Q: What surface of the target does the binder cover?

A: The target is the phosphocarrier protein HPr from Planctomycetaceae, or possibly one domain of it. The binder covers a mostly helical patch, with nonpolar side chains in the middle and polar loop residues along the edges. The structures and binding outcomes discussed here all come from computation, and none has been measured.

Q: The sequences are as follows.

Target: MGADEPTRCRVTLAHRNGLHLSPITMLVKQASQFTSDIKISFNGKAASAKSALELMLLGATHGAELTIEAEGSDAGAAITAVSHILETEPESTP

Starting binder: SSDAEFKFLEKVAKVVAKRIKKNGGDLSDDDIAKLVKDDEFLEEVEKILDELDSENIKKAFSKMTDEKKVIFVKNAKELAELLNND

Predicted starting complex, target first:
């Protein structure tokens, strides 16, 4: 397996209020721990998982079908972490 | 970087917090749609953009449609509410 081939996953956005500040903050924090480039795509638009602004502007709502692509030495771990955040709505308190 | 983007959001959230107070404690979706077209609000955001050392954020905001500005301000409102709760 080479670093040249992207690792790829399709997920359904579980957060009831969509991709808003709370899940974006968690996503950016987690994604920034990986060296891989991580891209989330929705309706022909793409956003870096490491950019809060780009993620906000995707406009993804509850139930959105998202594609996660990662490229780098830790791409598999990166996709696992990012997909978990997108597919799981945590309890309302920190 | 994400640090600069969160700083921009934080500064705009403080502006939005003042508008929530002026508007009786809340901003509806219709209020936000009007706010992103309000000259006074946009001037406040432009001052924040001038203070930030990020050409990328300035460019990104200048290219936002009204719809995208509404999305951004809704996130700023969410942050304003979190900061108020300490």
């Amino acid at each position: 397996m080479g670093a040249d081939e992207p690792t790829r996953c399709r997920v359904t956005l579980a957060h009831r209020n969509g991709l808003h500040l709370s899940p974006i903050t968690m996503l950016v924090k987690q994604a920034s721990q990986f060296t891989s480039d991580i891209k989330i795509s929705f309706n022909g638009k793409a956003a870096s998982a490491k950019s809060a602004l780009e993620l906000m502007l995707l406009g993804a709502t509850h139930g959105a079908e998202l594609t996660i692509e990662a490229e780098g030495s830790d791409a598999g771990a990166a996709i696992t972490a990012v997909s978990h955040i997108l597919e799981t709505e945590p309890e309302s308190t920190p | 970087s994400s640090d600069a983007e969160f700083k921009f959001l934080e500064k705009v959230a403080k502006v939005v917090a003042k508008r929530i107070k002026k508007n009786g404690g809340d901003l509806s979706d219709d209020d936000i749609a009007k706010l992103v077209k309000d000259d006074e609000f946009l001037e406040e955001v432009e001052k924040i953009l001038d203070e930030l050392d990020s050409e990328n954020i300035k460019k990104a905001f200048s290219k936002m449609t009204d719809e995208k500005k509404v999305i951004f301000v809704k996130n700023a409102k969410e942050l304003a509410e979190l900061l108020n709760n300490d």

Each variant is compared with the template, meaning the best design so far. What does F6S do to the binder?

A: F6, in the binder's helix 1, rests against T25, V28 and A52 of the target. Computed binding goes down sharply with serine, and the binder can no longer be placed reliably. A small hydroxyl side chain probably leaves bare the nonpolar surface that the ring covers.

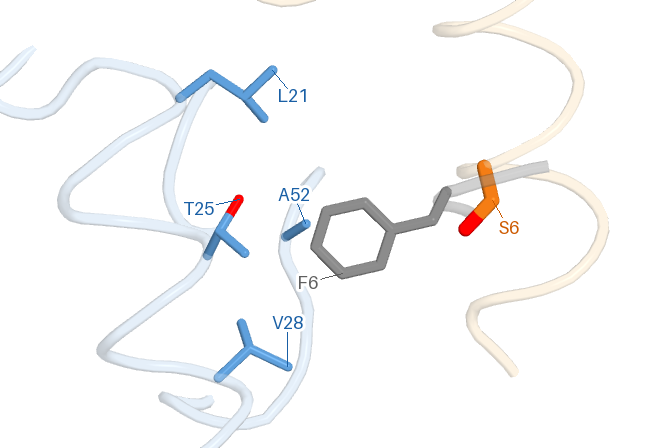
F6S beside target residues L21, T25, V28 and A52, with the old side chain in gray, the new one in orange and the target's residues in blue. The close-ups each come from a single predicted structure, whose polar contacts are dashed; the text goes by what most predictions agree on, which may be fewer bonds.

Q: What about S2N, near the start of that helix?

A: S2 only grazes the target's V28 and K50. The variant is a much poorer predicted binder. Asparagine does form a hydrogen bond to the target's S32, so the contacts don't explain the loss. An added hydrogen bond is no guarantee of a better design.

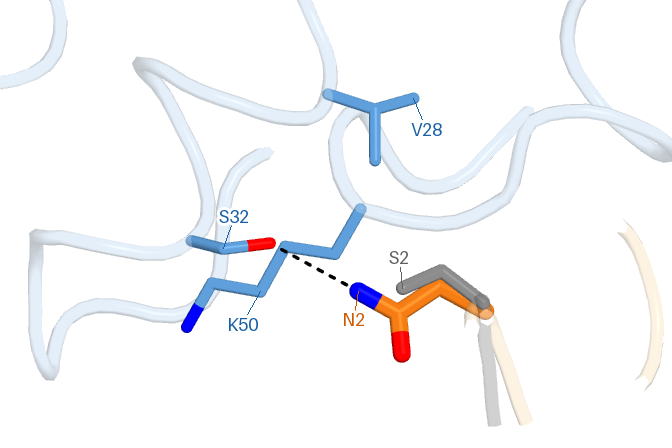
S2N with target residues V28, S32 and K50.

Q: How does I71R fare?

A: I71, in helix 5, makes only glancing contact with the target's M56 and G59. The substitution is expected to enhance affinity, and this variant becomes the template. Arginine lies against the target's L57 and G59 and hydrogen-bonds to the L57 backbone. Elsewhere, binder L9 gains contact with target L21, and binder F72 with target M56. The longer reach and closer fit seem to outweigh the nearby positive charge of the target's K45.

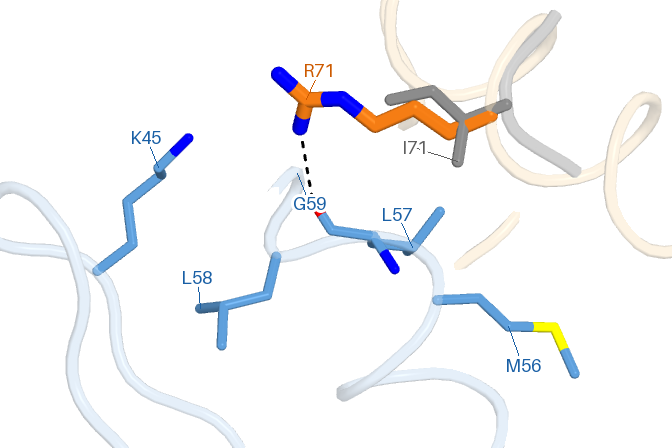
I71R with target residues K45, M56, L57, L58 and G59.

Q: And R71K, which keeps the charge?

A: It replaces the arginine that touches the target's L57 and G59 and bonds to the backbone there. The variant ranks far worse, with no dependable binding position. Charge alone is evidently not enough. Lysine lacks the flat guanidinium group, which probably lets arginine lie on the surface and donate a hydrogen bond at once.

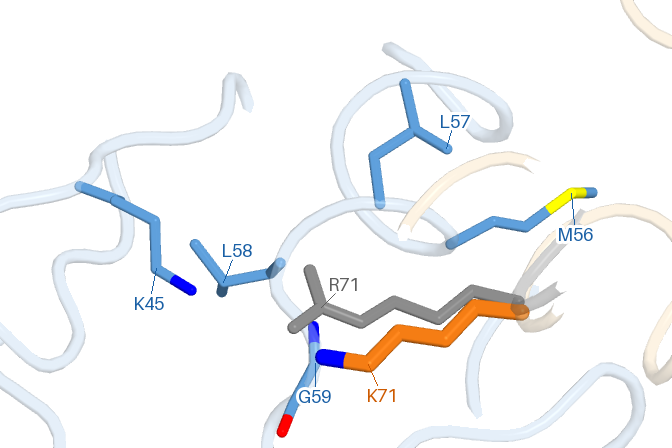
R71K laid onto the earlier design's pose, with target residues K45, M56, L57, L58 and G59.

Q: What happens with L79M?

A: L79, further along helix 5, touches the target's L21. Computed binding goes up with methionine, so the template now carries I71R+L79M. The partner is still L21, and the contacts show no clear cause. The flexible, unbranched side chain may simply fit around that leucine more comfortably.

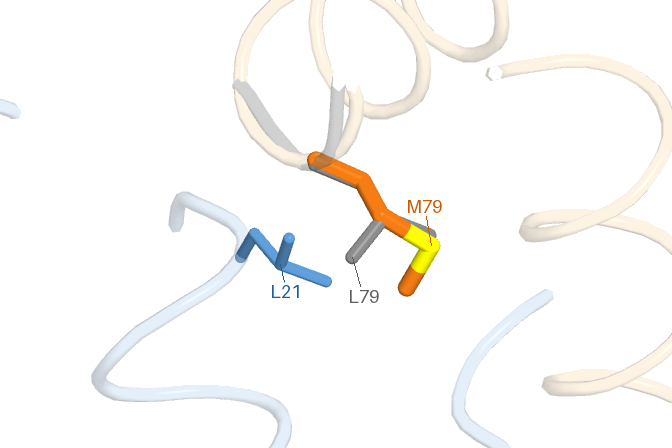
L79M with target residue L21.

Q: What does E5F do?

A: E5, in helix 1, sits against the target's S51 and L53, and hydrogen-bonds to S51 and the backbone of A52 and L53. Phenylalanine is expected to reduce affinity greatly. The ring touches the target's A52, L53 and M56 but cannot make those bonds. Binder S2 gains backbone bonds to target K50 and A52, and R71 is no longer near K45, while binder L9 loses target M56 and binder M64 loses target L53. Glutamate probably anchors the binder by accepting hydrogen bonds from backbone NH groups at the start of a target helix.

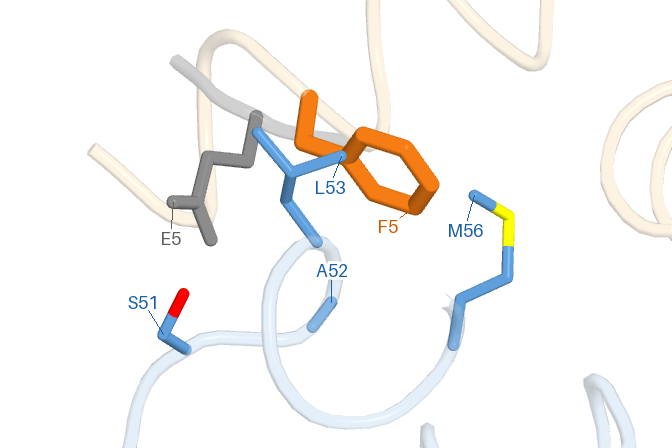
E5F with target residues S51, A52, L53 and M56.

Q: How about N75G?

A: N75, in helix 5, hydrogen-bonds to the backbone of the target's L21 and leans on M56. The variant is much less likely to bind, by the model. Glycine hardly reaches either residue, and binder F72 also loses its contact with M56. Removing the side chain likely costs both a polar anchor and some packing, and glycine may loosen the helix too.

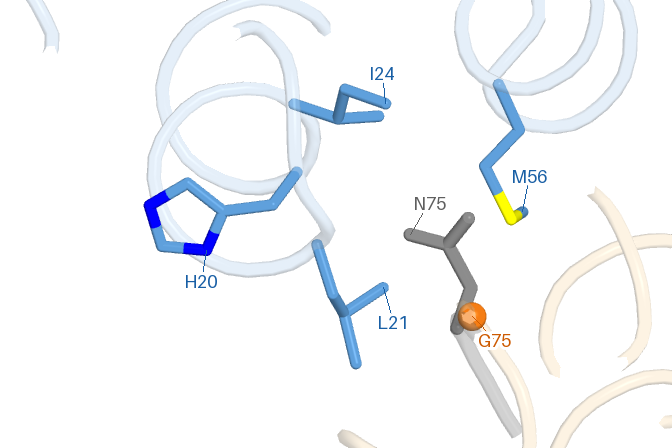
N75G with target residues H20, L21, I24 and M56.

Q: What about its neighbor, with A76M?

A: A76 has no lasting contact with the target. Methionine here ranks far worse, and the predicted complex becomes uncertain. With no contact to lose, the cause is unclear, though the larger side chain may crowd the interface or the binder's own core.

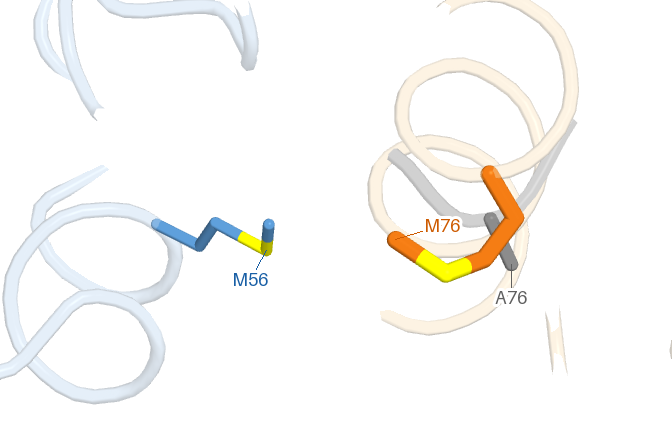
A76M with target residue M56.

Q: And K58A?

A: The binder's K58 is in helix 4 and makes no consistent contact with the target. Computed binding stays about the same, and the template keeps its lysine. Alanine makes no steady contact either, which suggests this side chain has little role in the interface.

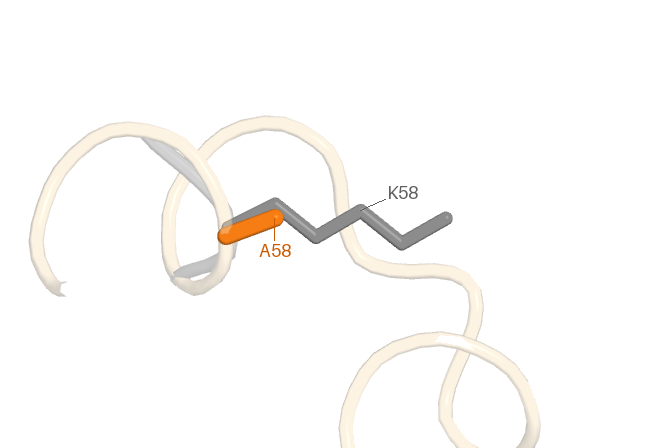
K58A, with no target residue close enough to be drawn.

Q: What comes of E78R?

A: E78, in helix 5, rests on the target's H20 and L21 and hydrogen-bonds to H20 and the backbone of L21 and S22. Arginine makes a far poorer predicted binder, with no reliable placement. A carboxylate suits backbone NH groups at the start of a helix, whereas arginine is a positively charged donor and probably cannot fill that role.

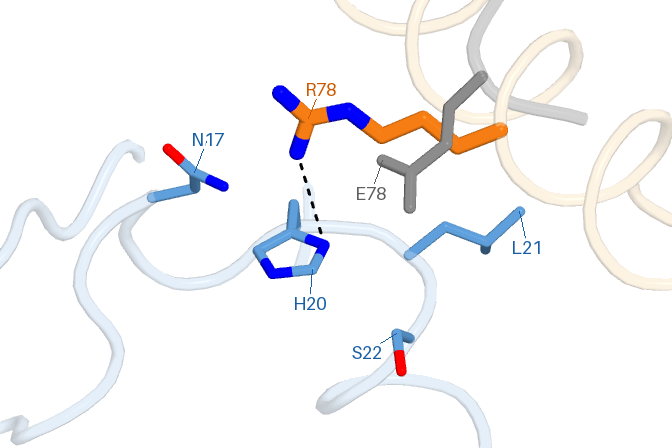
E78R with target residues N17, H20, L21 and S22.

Q: Back in helix 1, what does S2V do?

A: In this template, S2 brushes the target's V28, S32 and K50. Valine ranks worse. It makes firmer contact with V28, so the contacts leave the drop unexplained. As with asparagine, a larger side chain may fit less well at this end of the helix.

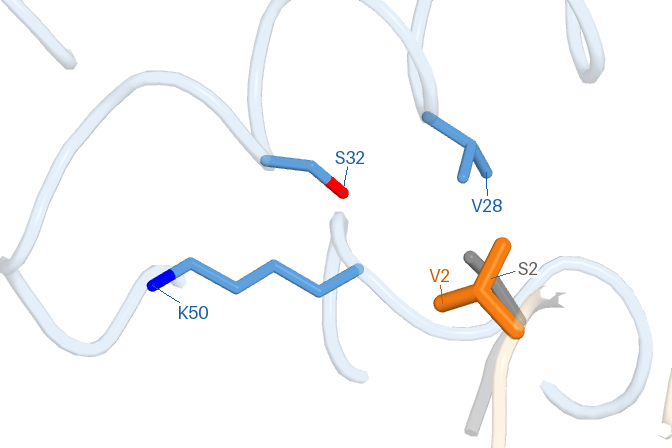
S2V with target residues V28, S32 and K50.

Q: How does L9P turn out?

A: L9, in helix 1, lies against the target's L21 and M56. Computed binding falls steeply, and no trustworthy arrangement of the two proteins emerges. Proline likely gives up that nonpolar contact and, lacking a backbone NH, disrupts the helix that also carries E5 and F6.

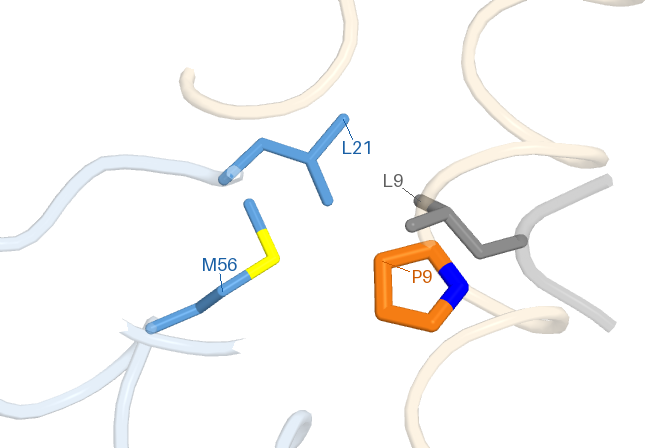
L9P with target residues L21 and M56.

Q: What about F6I, which stays hydrophobic?

A: F6 still covers the target's T25, V28 and A52. Isoleucine is expected to reduce affinity substantially. It only skims those residues, and the effects spread: binder R71 loses its hydrogen bond and packing with target L57, and binder E78 loses its bond to the L21 backbone. The ring's size and shape appear to help seat the whole binder.

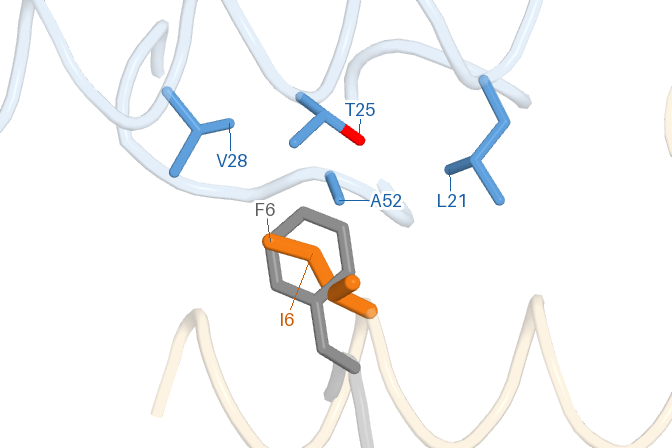
F6I with target residues L21, T25, V28 and A52.

Q: And E78P?

A: This replaces the glutamate that bonds to the target's H20 and the backbone of L21 and S22. The variant ranks far worse, and its position on the target is uncertain. Like arginine, proline lacks the carboxylate that probably holds this edge, and it may also bend helix 5.

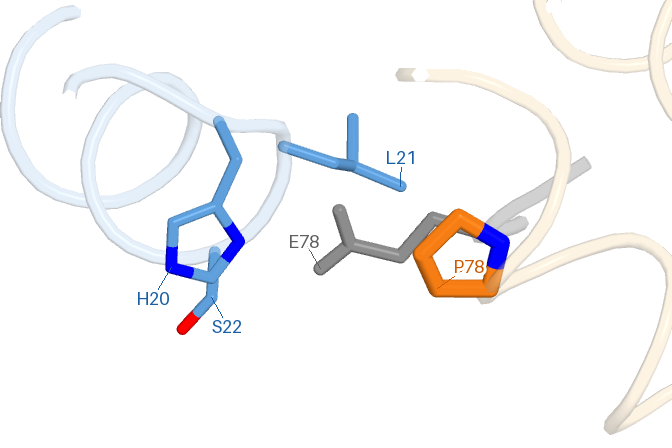
E78P laid onto the earlier design's pose, with target residues H20, L21 and S22.

Q: What does F72W do?

A: F72, in helix 5, presses against the target's L53 and M56. With tryptophan the design is far less likely to bind, by the model, and has no well-defined binding mode. The bulkier double ring may not fit the space that phenylalanine occupies.

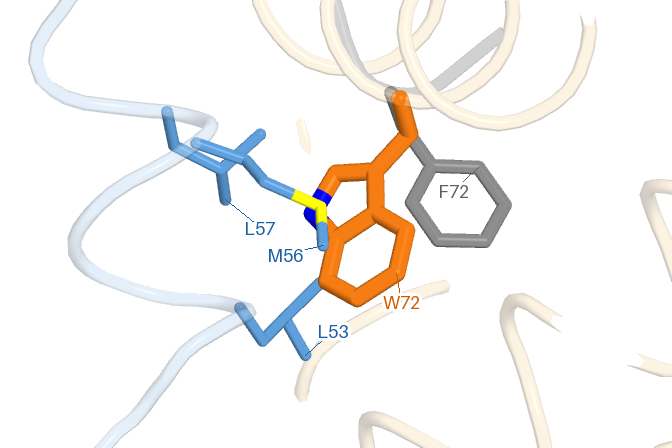
F72W laid onto the earlier design's pose, with target residues L53, M56 and L57.

Q: How does S2E compare?

A: The serine has just its light contacts with the target's V28, S32 and K50. Glutamate gives a poorer predicted binder. It rests on V28 and shows no salt bridge to K50. The contacts again offer no clear reason, but every replacement tried here is larger than serine and ranks lower.

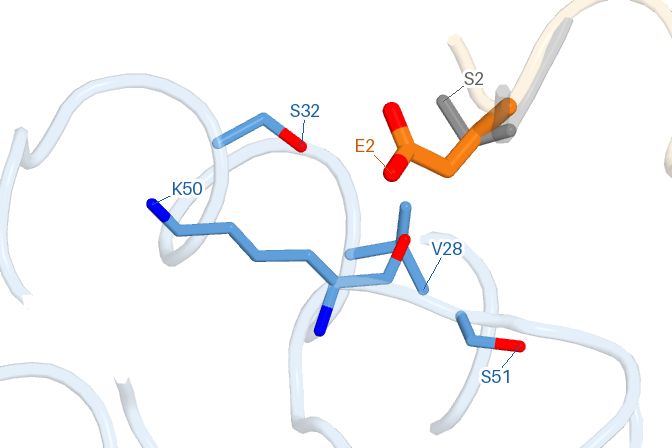
S2E with target residues V28, S32, K50 and S51.

Q: And F6Q?

A: This again removes the ring from the target's T25, V28 and A52. Computed binding drops heavily, and the binder's placement becomes doubtful. Glutamine has length but is polar and flexible. Together with serine and isoleucine, it suggests that this spot needs a broad nonpolar face.

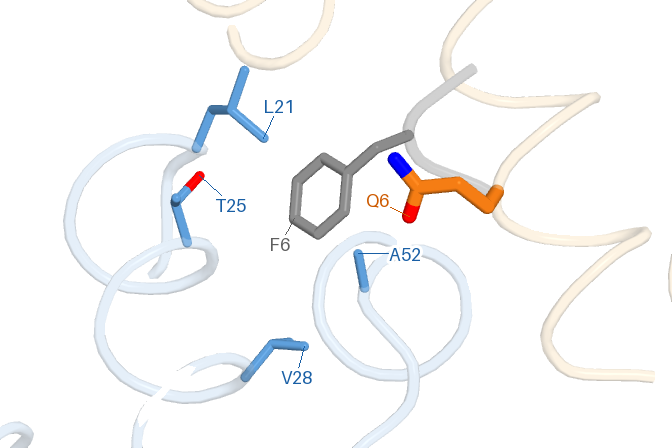
F6Q with target residues L21, T25, V28 and A52.

Q: Which design is best overall?

A: The template with I71R+L79M is a better predicted binder than the starting design, and its interface is modelled with confidence.

Final binder: SSDAEFKFLEKVAKVVAKRIKKNGGDLSDDDIAKLVKDDEFLEEVEKILDELDSENIKKAFSKMTDEKKVRFVKNAKEMAELLNND

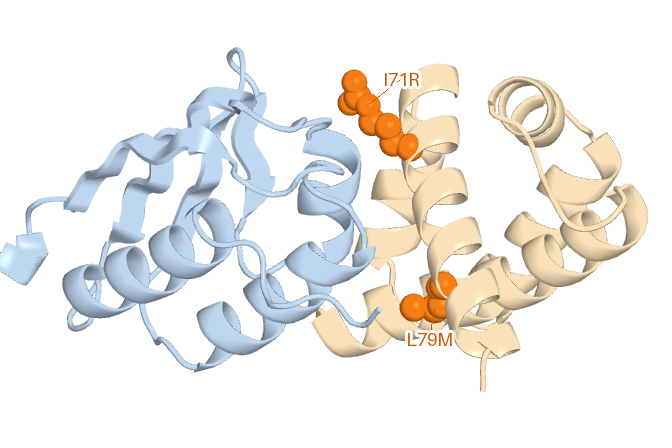
The whole final complex, with the target in pale blue, the binder in pale orange and the side chains that differ from the start as orange spheres.

Q: What does this target want from a binder?

A: The predictions favor close-fitting nonpolar side chains over the middle of the patch. That means binder F6 on the target's T25, V28 and A52, L9 on L21 and M56, F72 on L53 and M56, and M79 on L21. Binder M64 and K68 also touch the target's L57, though no variant tests them.

They also favor polar groups that bond to the target's backbone: binder E5 at A52 and L53, E78 at L21 and S22, N75 at L21, and R71 at L57, where lysine is no substitute. Small residues are preferred at binder positions 2 and 76, while position 58 accepts lysine or alanine. They argue against losing either glutamate, replacing the F6 ring, enlarging F72, or putting proline or glycine at the contact positions of these helices.